# Nanobody design against a cob(I)yrinic acid a,c-diamide adenosyltransferase

The target is cob(I)yrinic acid a,c-diamide adenosyltransferase from Archaeoglobi.

Target sequence, possibly a single domain of the protein: MKPGWTRTLLGEAFKDSLVVECVGVVDEANAFVGVAKVFAKKEEVRKTLKEVQKRLFRVCEEFAMGRKVTEKELEWINSEIEKLESEVPKMKSFVILEKDPATAFLSAARAVVRRAERRAFTLYRNGFVSETSVEWLNRLSYLLYLLTLKEGEEFEEVHF

Starting nanobody, numbered sequentially rather than by an antibody scheme: QVQLVETGGGLVQAGGSLRLSCVASGGTFSLYYMGWFRQAPGKERDFVAGIRVSDGSTYYQDSVKGRFTISRDNAKNTVYLQMNSLKPEDTAVYYCKALNLRGGLGGLDLYVWGRGTLVTVSS

In silico complex, binder last:
């Protein structure tokens, strides 16, 4: 086998393994978003979580098929964030967010999205995906935090 | 498992046309996306065009928009790439790729590549 051939074949397999890992974490996040959606009591939260699930598939189109995430996708998520920021209380202290299944699974989904972001950043550093796709996942973890506040009505402050 | 076979490559003069075909077989009911990529000598494999199975939506790399058309025959599990107004810079091995959600996200069968078909555009 010629030297260039071995490196080329290993390079493609390396990219494939990183993509599969990243998409797998996104799939896990999507599952937790789905559970949170099923338990959510507020219609606005359920509608937004359904749209999040659809857009997680859209992000995977870049990772697997090369259809780059654009500013249009960022506009949607930033608009949702801005709306929710005007509706939820500002936290003054460290709080426990989870008090029912919906808020618990929203918090779990947020944690898994942050892991997906780290996997996507690895893809980005290798030149395989856009910075925009990583930014979208970053904004999603914040959106899920805001949705947790919107779904929950009261929170337990942590006193040390 | 899903298998992809490309056909239709060959030698063509600049300005000419070719139609590539990609036939998918083996466990194809879960196909989500199909698309075409190309790899020119010394370059990385680049996205060319894609089609979503569920609604037929198409997506193109800017450099081929208006010249290439992707289409799908659902009954035959076949994706076509009609390449018009070919240029020497379109010379590459063209690969078909399919995204299959049945294998689960995170499995090695998330997507599959075809073996490729060579397109050479002479000036």
């Amino acid at each position: 086998m010629k030297p260039g051939w071995t490196r080329t074949l290993l390079g493609e397999a390396f990219k494939d393994s990183l993509v599969v890992e990243c998409v797998g974490v996104v799939d896990e996040a999507n599952a937790f978003v789905g559970v949170a959606k099923v338990f959510a009591k507020k219609e606005e939260v359920r509608k937004t979580l359904k749209e999040v699930q659809k857009r997680l598939f859209r992000v995977c189109e870049e990772f697997a098929m090369g259809r780059k995430v654009t500013e249009k996708e960022l506009e949607w998520i930033n608009s949702e964030i801005e709306k929710l920021e005007s509706e939820v209380p500002k936290m003054k202290s460290f709080v426990i967010l989870e008090k029912d299944p919906a808020t618990a699974f929203l918090s779990a989904a947020r944690a898994v999205v942050r892991r997906a972001e780290r996997r996507a950043f690895t893809l980005y550093r290798n030149g395989f995906v856009s910075e925009t796709s990583v930014e979208w996942l970053n904004r999603l973890s914040y959106l899920l935090y805001l949705l947790t506040l919107k779904e929950g009505e009261e929170f337990e402050e942590v006193h040390f | 498992q899903v298998q992809l076979v490309e056909t239709g490559g060959g030698l063509v003069q600049a300005g000419g046309s070719l139609r590539l075909s990609c036939v998918a077989s083996g466990g194809t009911f879960s196909l989500y996306y199909m698309g075409w990529f190309r790899q020119a000598p010394g370059k990385e494999r680049d996205f060319v065009a894609g089609i979503r199975v569920s609604d037929g939506s198409t997506y193109y790399q800017d450099s081929v928009k208006g010249r290439f058309t992707i289409s799908r025959d659902n009954a035959k599990n076949t994706v076509y790439l009609q390449m018009n107004s070919l240029k020497p810079e379109d010379t590459a091995v063209y690969y078909c790729k399919a995204l299959n959600l049945r294998g689960g996200l995170g499995g090695l069968d998330l997507y599959v590549w075809g073996r490729g078909t060579l397109v050479t555009v002479s000036s």

None of these binders has been made or assayed, so all structures and effects on binding are computed predictions.

## The CDRs and the target's E61–R67 stretch

The first variant combines R to I at position 52 in CDR2 with L to Y at position 110 in CDR3, and it is predicted to bind far worse than the starting design. Originally, the binder's R52 forms a salt bridge with the target's E61, despite lying near the like charge of target R67, and the binder's L110 rests against target V23. The variant cannot be placed reliably on the target. Losing the charge pair is a plausible cause, but so is the larger, more polar residue at 110. The starting design remains the working design.

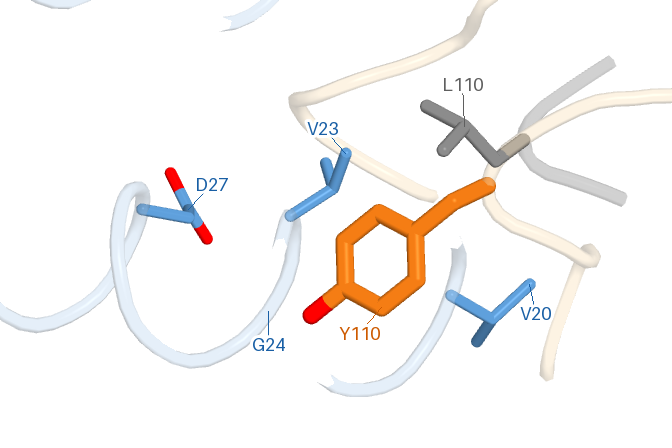
The L to Y edit at position 110 near target V20, V23, G24 and D27, with the old side chain in gray, the new one in orange and target residues in blue. Here and below, any dashes link polar atoms that lie close in one sampled model; a bond that most other predictions lack is treated as absent in the text.

An edit of Y to R at position 33, in CDR1, is predicted to strengthen binding. The tyrosine donates a hydrogen bond to the target's E61 and lies against both E61 and M65. Arginine stays in contact with E61 and forms a salt bridge to it, while the backbone of the binder's framework residue R45 gains a hydrogen bond to target E12. A positive group plausibly suits this acidic spot better than a neutral hydroxyl. R33 enters the working design.

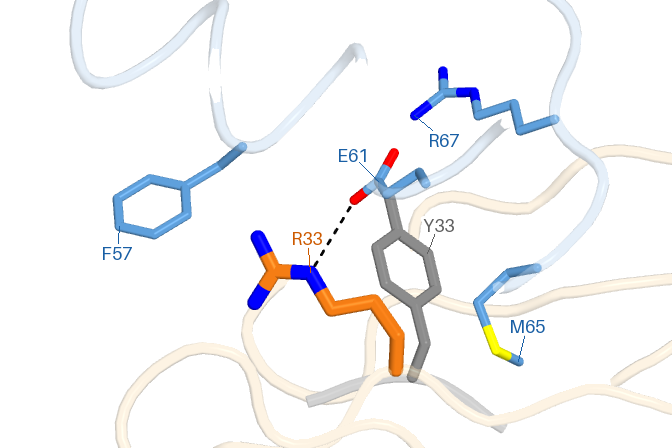
The Y to R edit at position 33, shown with target F57, E61, M65 and R67.

With Y to W at position 59, in CDR2, predicted affinity increases greatly. Tyrosine touches only the target's R67. Tryptophan keeps that contact, extends over target M65 and hydrogen bonds to its backbone. Elsewhere, the binder's R33 now meets M65 and its R102 reaches target F57. The indole seems well matched to this site because it offers both a broad face for packing and an NH for the backbone carbonyl. W59 is carried forward.

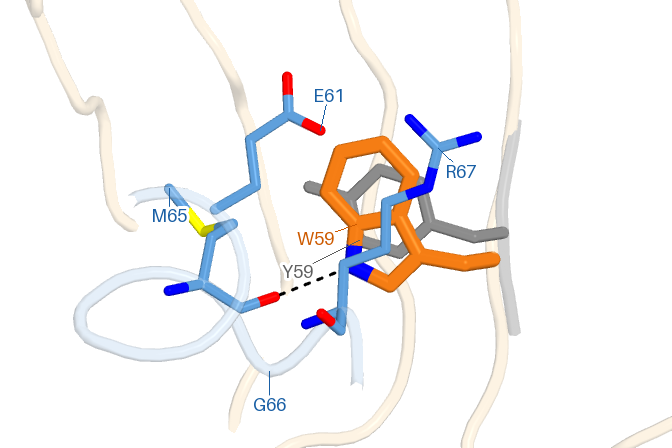
The Y to W edit at position 59 beside target E61, M65, G66 and R67.

Changing R to H at position 33 leaves predicted binding about the same. Histidine packs against the target's E61 and M65, as arginine does, but replaces the salt bridge with a hydrogen bond to E61. A full charge pair therefore appears dispensable, since a compact polar ring can serve about equally well. The working design keeps R33.

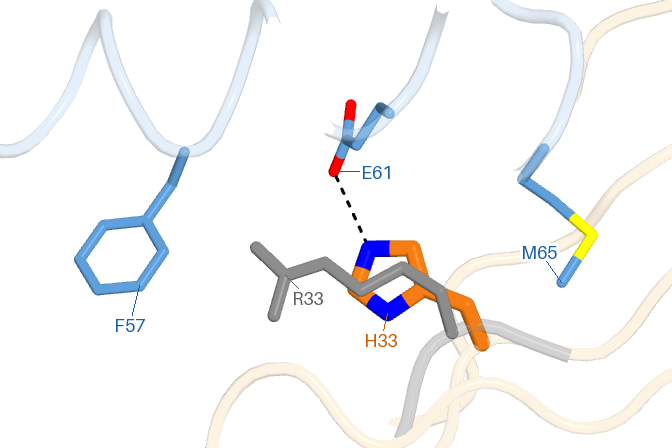
The R to H edit at position 33, with target F57, E61 and M65.

The variant with G to L at position 35, at the end of CDR1, is much less likely to bind, by the model. Glycine only grazes the target's M65. Leucine presses against it, and the binder shifts. In the new pose, the binder's R33 touches target F57, and the backbones of binder L105 and G107 hydrogen bond to target N30 and D27, respectively. However, R33 stops packing against E61, framework F37 leaves M65, and the bond from R45 to E12 disappears. Glycine probably leaves room that M65 needs, and it is retained.

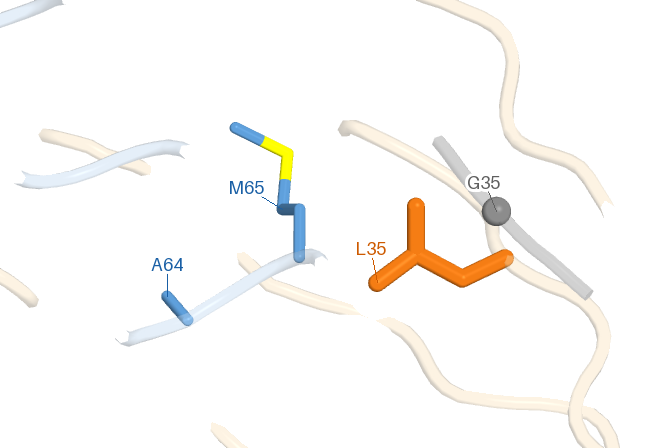
The G to L edit at position 35 next to target A64 and M65.

Predicted binding is far weaker after an edit of K to M at position 97, at the base of CDR3. The lysine lies along the target's M65 and hydrogen bonds to the backbone of target A64, where a helix ends. With methionine, no dependable binding arrangement emerges. Methionine has a similar shape but lacks the charged amine, which suggests that packing alone is insufficient here. K97 stays.

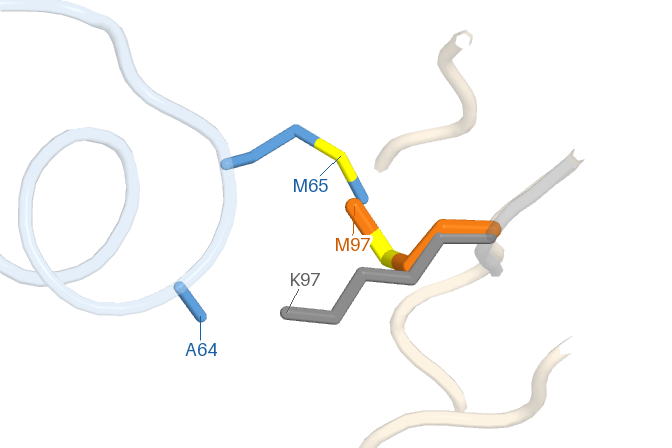
The K to M edit at position 97 near target A64 and M65, with the variant laid onto the earlier design's pose.

An edit of M to R at position 34, in CDR1, is predicted to weaken binding severely. The binder's methionine has only marginal contact with the target's M65, and the arginine variant has no well-defined pose, so the contacts offer little explanation. This position usually points into a nanobody's core, where a buried charge could disturb the support for CDR1. The edit is discarded.

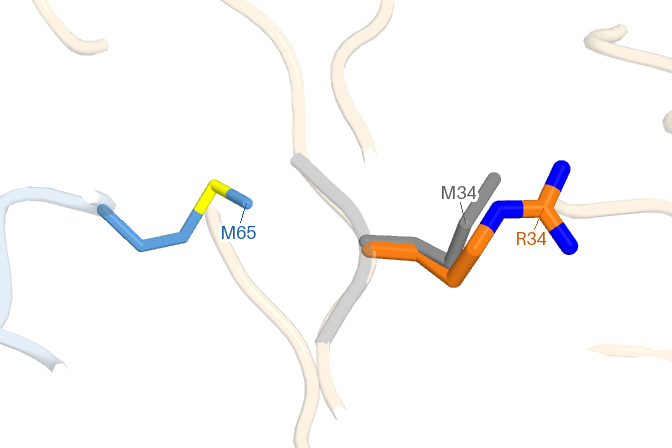
The M to R edit at position 34 near target M65, with the variant superimposed on the earlier design's pose.

## CDR3, CDR2 and the target surfaces they face

For G to P at position 106, in CDR3, predicted affinity is essentially unchanged. Neither residue holds a consistent contact with the target. The loop apparently tolerates proline's restricted backbone here without profiting from it, and the working design retains G106.

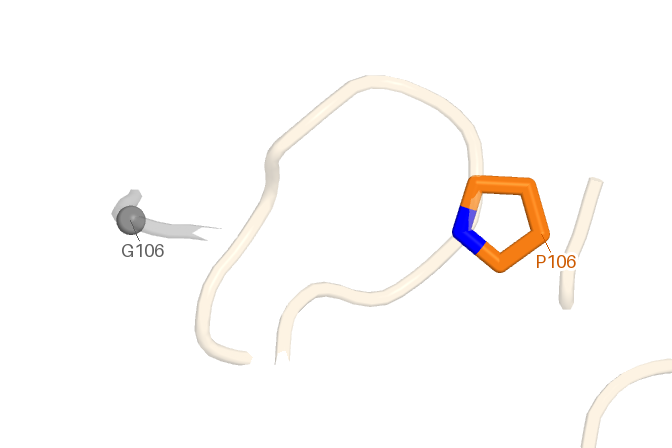
The G to P edit at position 106, with the old binder laid onto the new pose and no target residue close enough to be drawn.

The next variant pairs G to D at position 107 with L to F at position 110, and it is predicted to bind better. The binder's G107 only brushes target V20, and the aspartate has no persistent partner. At 110, leucine touches target V20 and V23, whereas phenylalanine covers V23, G24 and D27. The binder's L108 also gains contact with target D16, while its R102 leaves target F57. A flat ring could fit well where the target's glycine leaves the helix surface open, although an effect of D107 on the loop cannot be excluded. Both edits join the working design.

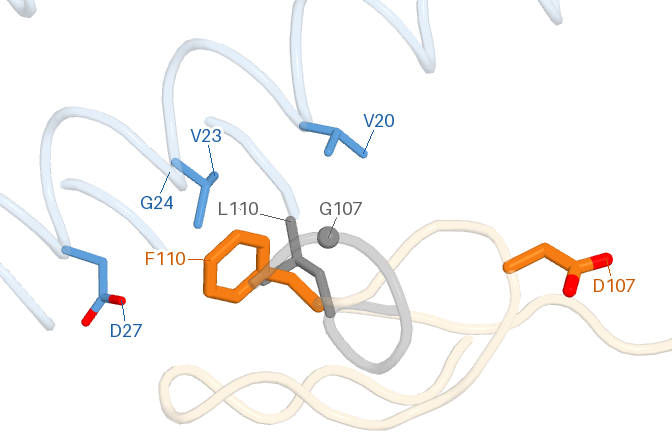
The L to F edit at position 110 and G to D edit at position 107, with target V20, V23, G24 and D27.

When S to V at position 57 in CDR2 accompanies K to R at position 97, predicted affinity decreases sharply. Serine and valine both sit at the fringe of the target's R67. Arginine at 97 preserves lysine's contacts with target A64 and M65 and adds a salt bridge to target D16. The binder's F110 regains target V20 but loses G24, while binder W59 and L108 lose their packing against M65 and D16, respectively. The bulkier arginine may unsettle the surrounding fit, though the valine could also contribute. Neither edit is kept.

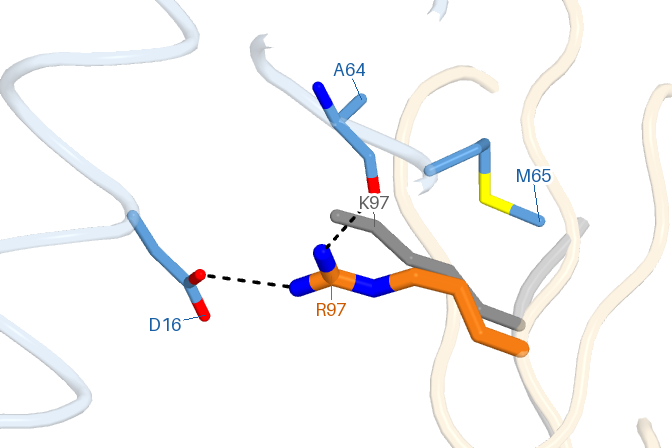
The K to R edit at position 97 among target D16, A64 and M65.

Replacing W with V at position 59 makes the binder far less likely to bind, by the model. Tryptophan spans the target's M65 and R67 and bonds to the M65 backbone, whereas the valine variant yields no trustworthy complex. Valine is short and has no side-chain donor, so the order of tryptophan, then tyrosine, then valine points to a need for reach and aromatic surface. W59 remains.

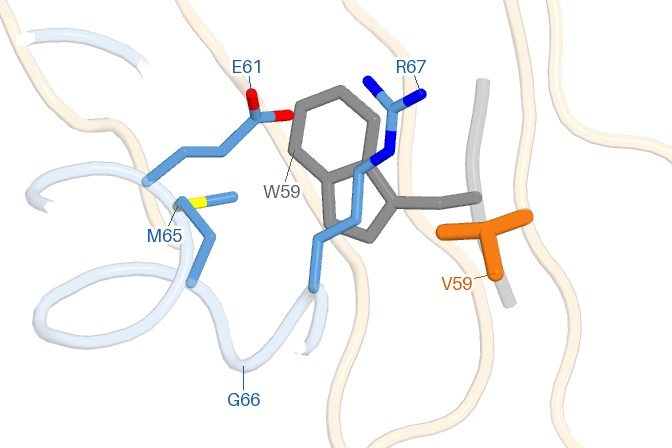
The W to V edit at position 59, shown with target E61, M65, G66 and R67.

## The target's E61 helix and D16–D27 helix face

Reverting R to Y at position 33 is predicted to weaken binding. Tyrosine still packs against the target's E61 and M65, with a hydrogen bond to E61 replacing the salt bridge. Further away, the binder's L108, F110 and Y111 lose contact with target D16, G24 and A64, respectively. Because histidine is tolerated with the same local contacts, the missing salt bridge is unlikely to be the whole explanation. The larger ring may also alter how CDR3 sits. The working design keeps arginine.

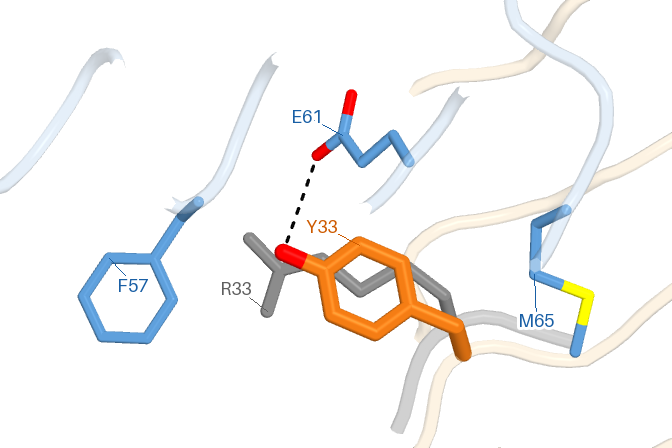
The R to Y edit at position 33 beside target F57, E61 and M65.

A variant with L to Y at position 101, in CDR3, is predicted to bind worse. Both side chains lie against the target's F57 and C60, and tyrosine adds a hydrogen bond to the F57 backbone. Yet the binder's L108 leaves target D16 and its Y111 leaves target A64. Accommodating the longer side chain may displace the rest of the loop at a cost that exceeds the new bond's value. L101 is retained.

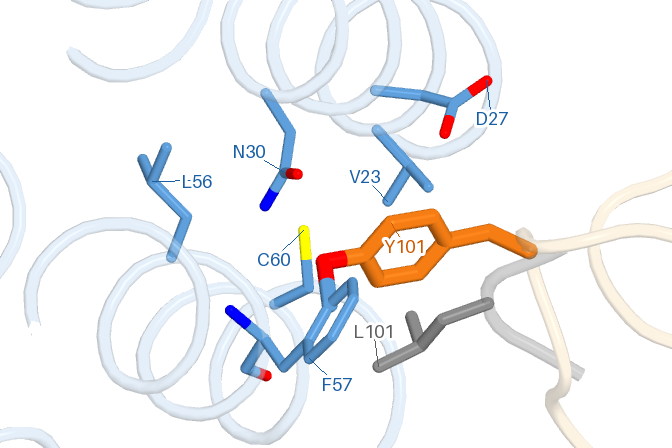
The L to Y edit at position 101 amid target V23, D27, N30, L56, F57 and C60.

Combining K to F at position 97 with Y to L at position 111 gives much weaker predicted binding. In the working design, K97 bonds to the target's A64 backbone and lies along M65. The binder's Y111 hydrogen bonds to both the side chain and backbone of target D16 and packs against D16, V19, V20 and A64. The model cannot settle on a pose for the variant. Both replacements remove hydrogen-bonding groups, so either could be responsible, and neither is adopted.

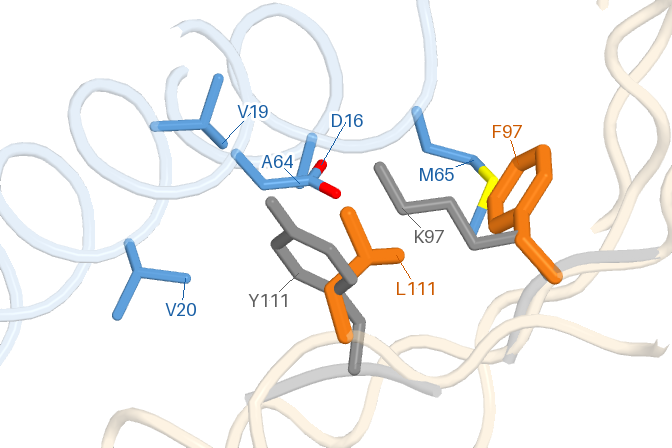
The Y to L edit at position 111 and K to F edit at position 97 near target D16, V19, V20, A64 and M65, with the variant laid onto the earlier design's pose.

With R to D at position 33 and F to L at position 110, predicted affinity decreases. Aspartate still touches the target's E61 and M65, but it puts a negative charge beside E61 in place of the salt bridge. Leucine at 110 keeps target V23 and gives up G24 and D27. The binder's S57 gains a hydrogen bond to target R67, while its L108 loses target D16. Charge repulsion and reduced helix coverage are both credible causes, and this variant cannot separate them. The working design is unchanged.

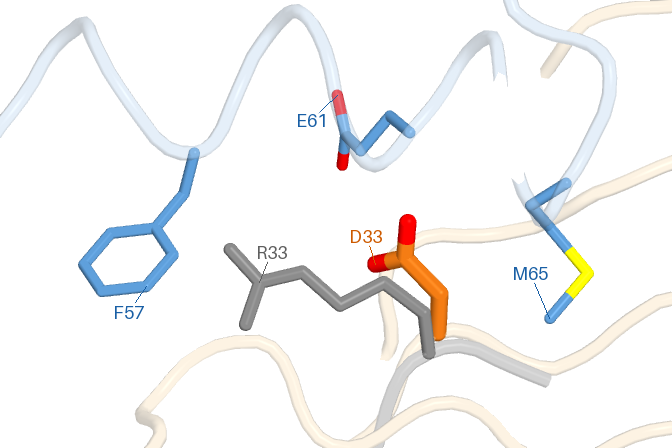
The R to D edit at position 33, with target F57, E61 and M65.

An edit of L to P at position 108, in CDR3, is predicted to weaken binding greatly. Leucine rests on the target's D16 and V20, but proline maintains no contact. The binder also loses the packing of W59 on target M65 and of F110 on target G24, along with a hydrogen bond from framework W113 to target D16. Unlike position 106, this position supplies an interface side chain, so proline removes packing and may also distort the loop. L108 stays.

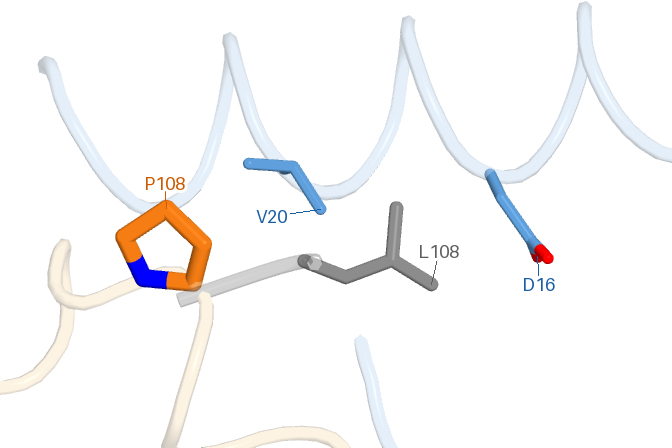
The L to P edit at position 108 near target D16 and V20.

## The resulting design and the target's preferences

The best design overall carries Y to R at position 33, Y to W at position 59, G to D at position 107 and L to F at position 110. It is predicted to bind far better than the starting nanobody, and its interface is modelled with confidence.

Its sequence is: QVQLVETGGGLVQAGGSLRLSCVASGGTFSLYRMGWFRQAPGKERDFVAGIRVSDGSTWYQDSVKGRFTISRDNAKNTVYLQMNSLKPEDTAVYYCKALNLRGGLGDLDFYVWGRGTLVTVSS

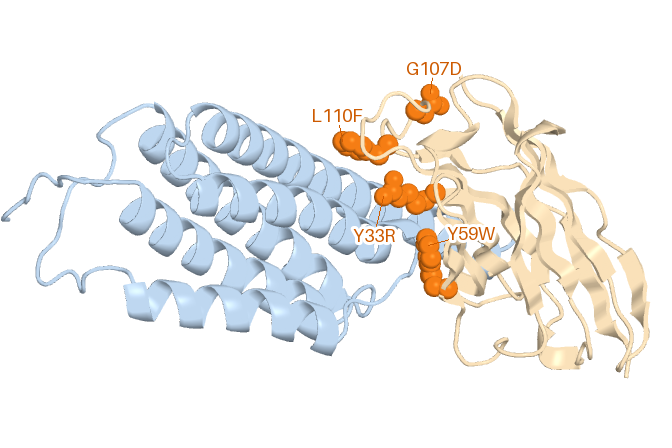
The whole final complex, with the target in pale blue, the binder in pale orange and the side chains that differ from the start as orange spheres.

The predictions favor a binder that surrounds the target's M65 while satisfying the polar groups nearby. Tryptophan at binder position 59 and lysine at 97 each combine packing on M65 with a hydrogen bond to the target's backbone, supported by binder F37, F47 and L99. Glycine at 35 appears to leave the necessary space. Opposite target E61, arginine or histidine is preferred at binder position 33, and R52 supplies a salt bridge, although its contribution is not isolated.

Along the target's helices, the favored CDR3 has leucine at 101 against F57 and C60, and leucine at 108 against D16 and V20. It also has phenylalanine at 110 over V23, G24 and D27, adopted together with D107, and tyrosine at 111, which joins binder W113 in hydrogen bonding to target D16.

The predictions disfavor bulk at binder position 35, tyrosine at 33 or 101, a small side chain at 59, arginine at 34, proline at 108 and loss of the amine at 97. Less certainly, they argue against an acid facing target E61. They also caution against adding a hydrogen bond or salt bridge when it comes at the expense of existing packing around the target's M65 and D16.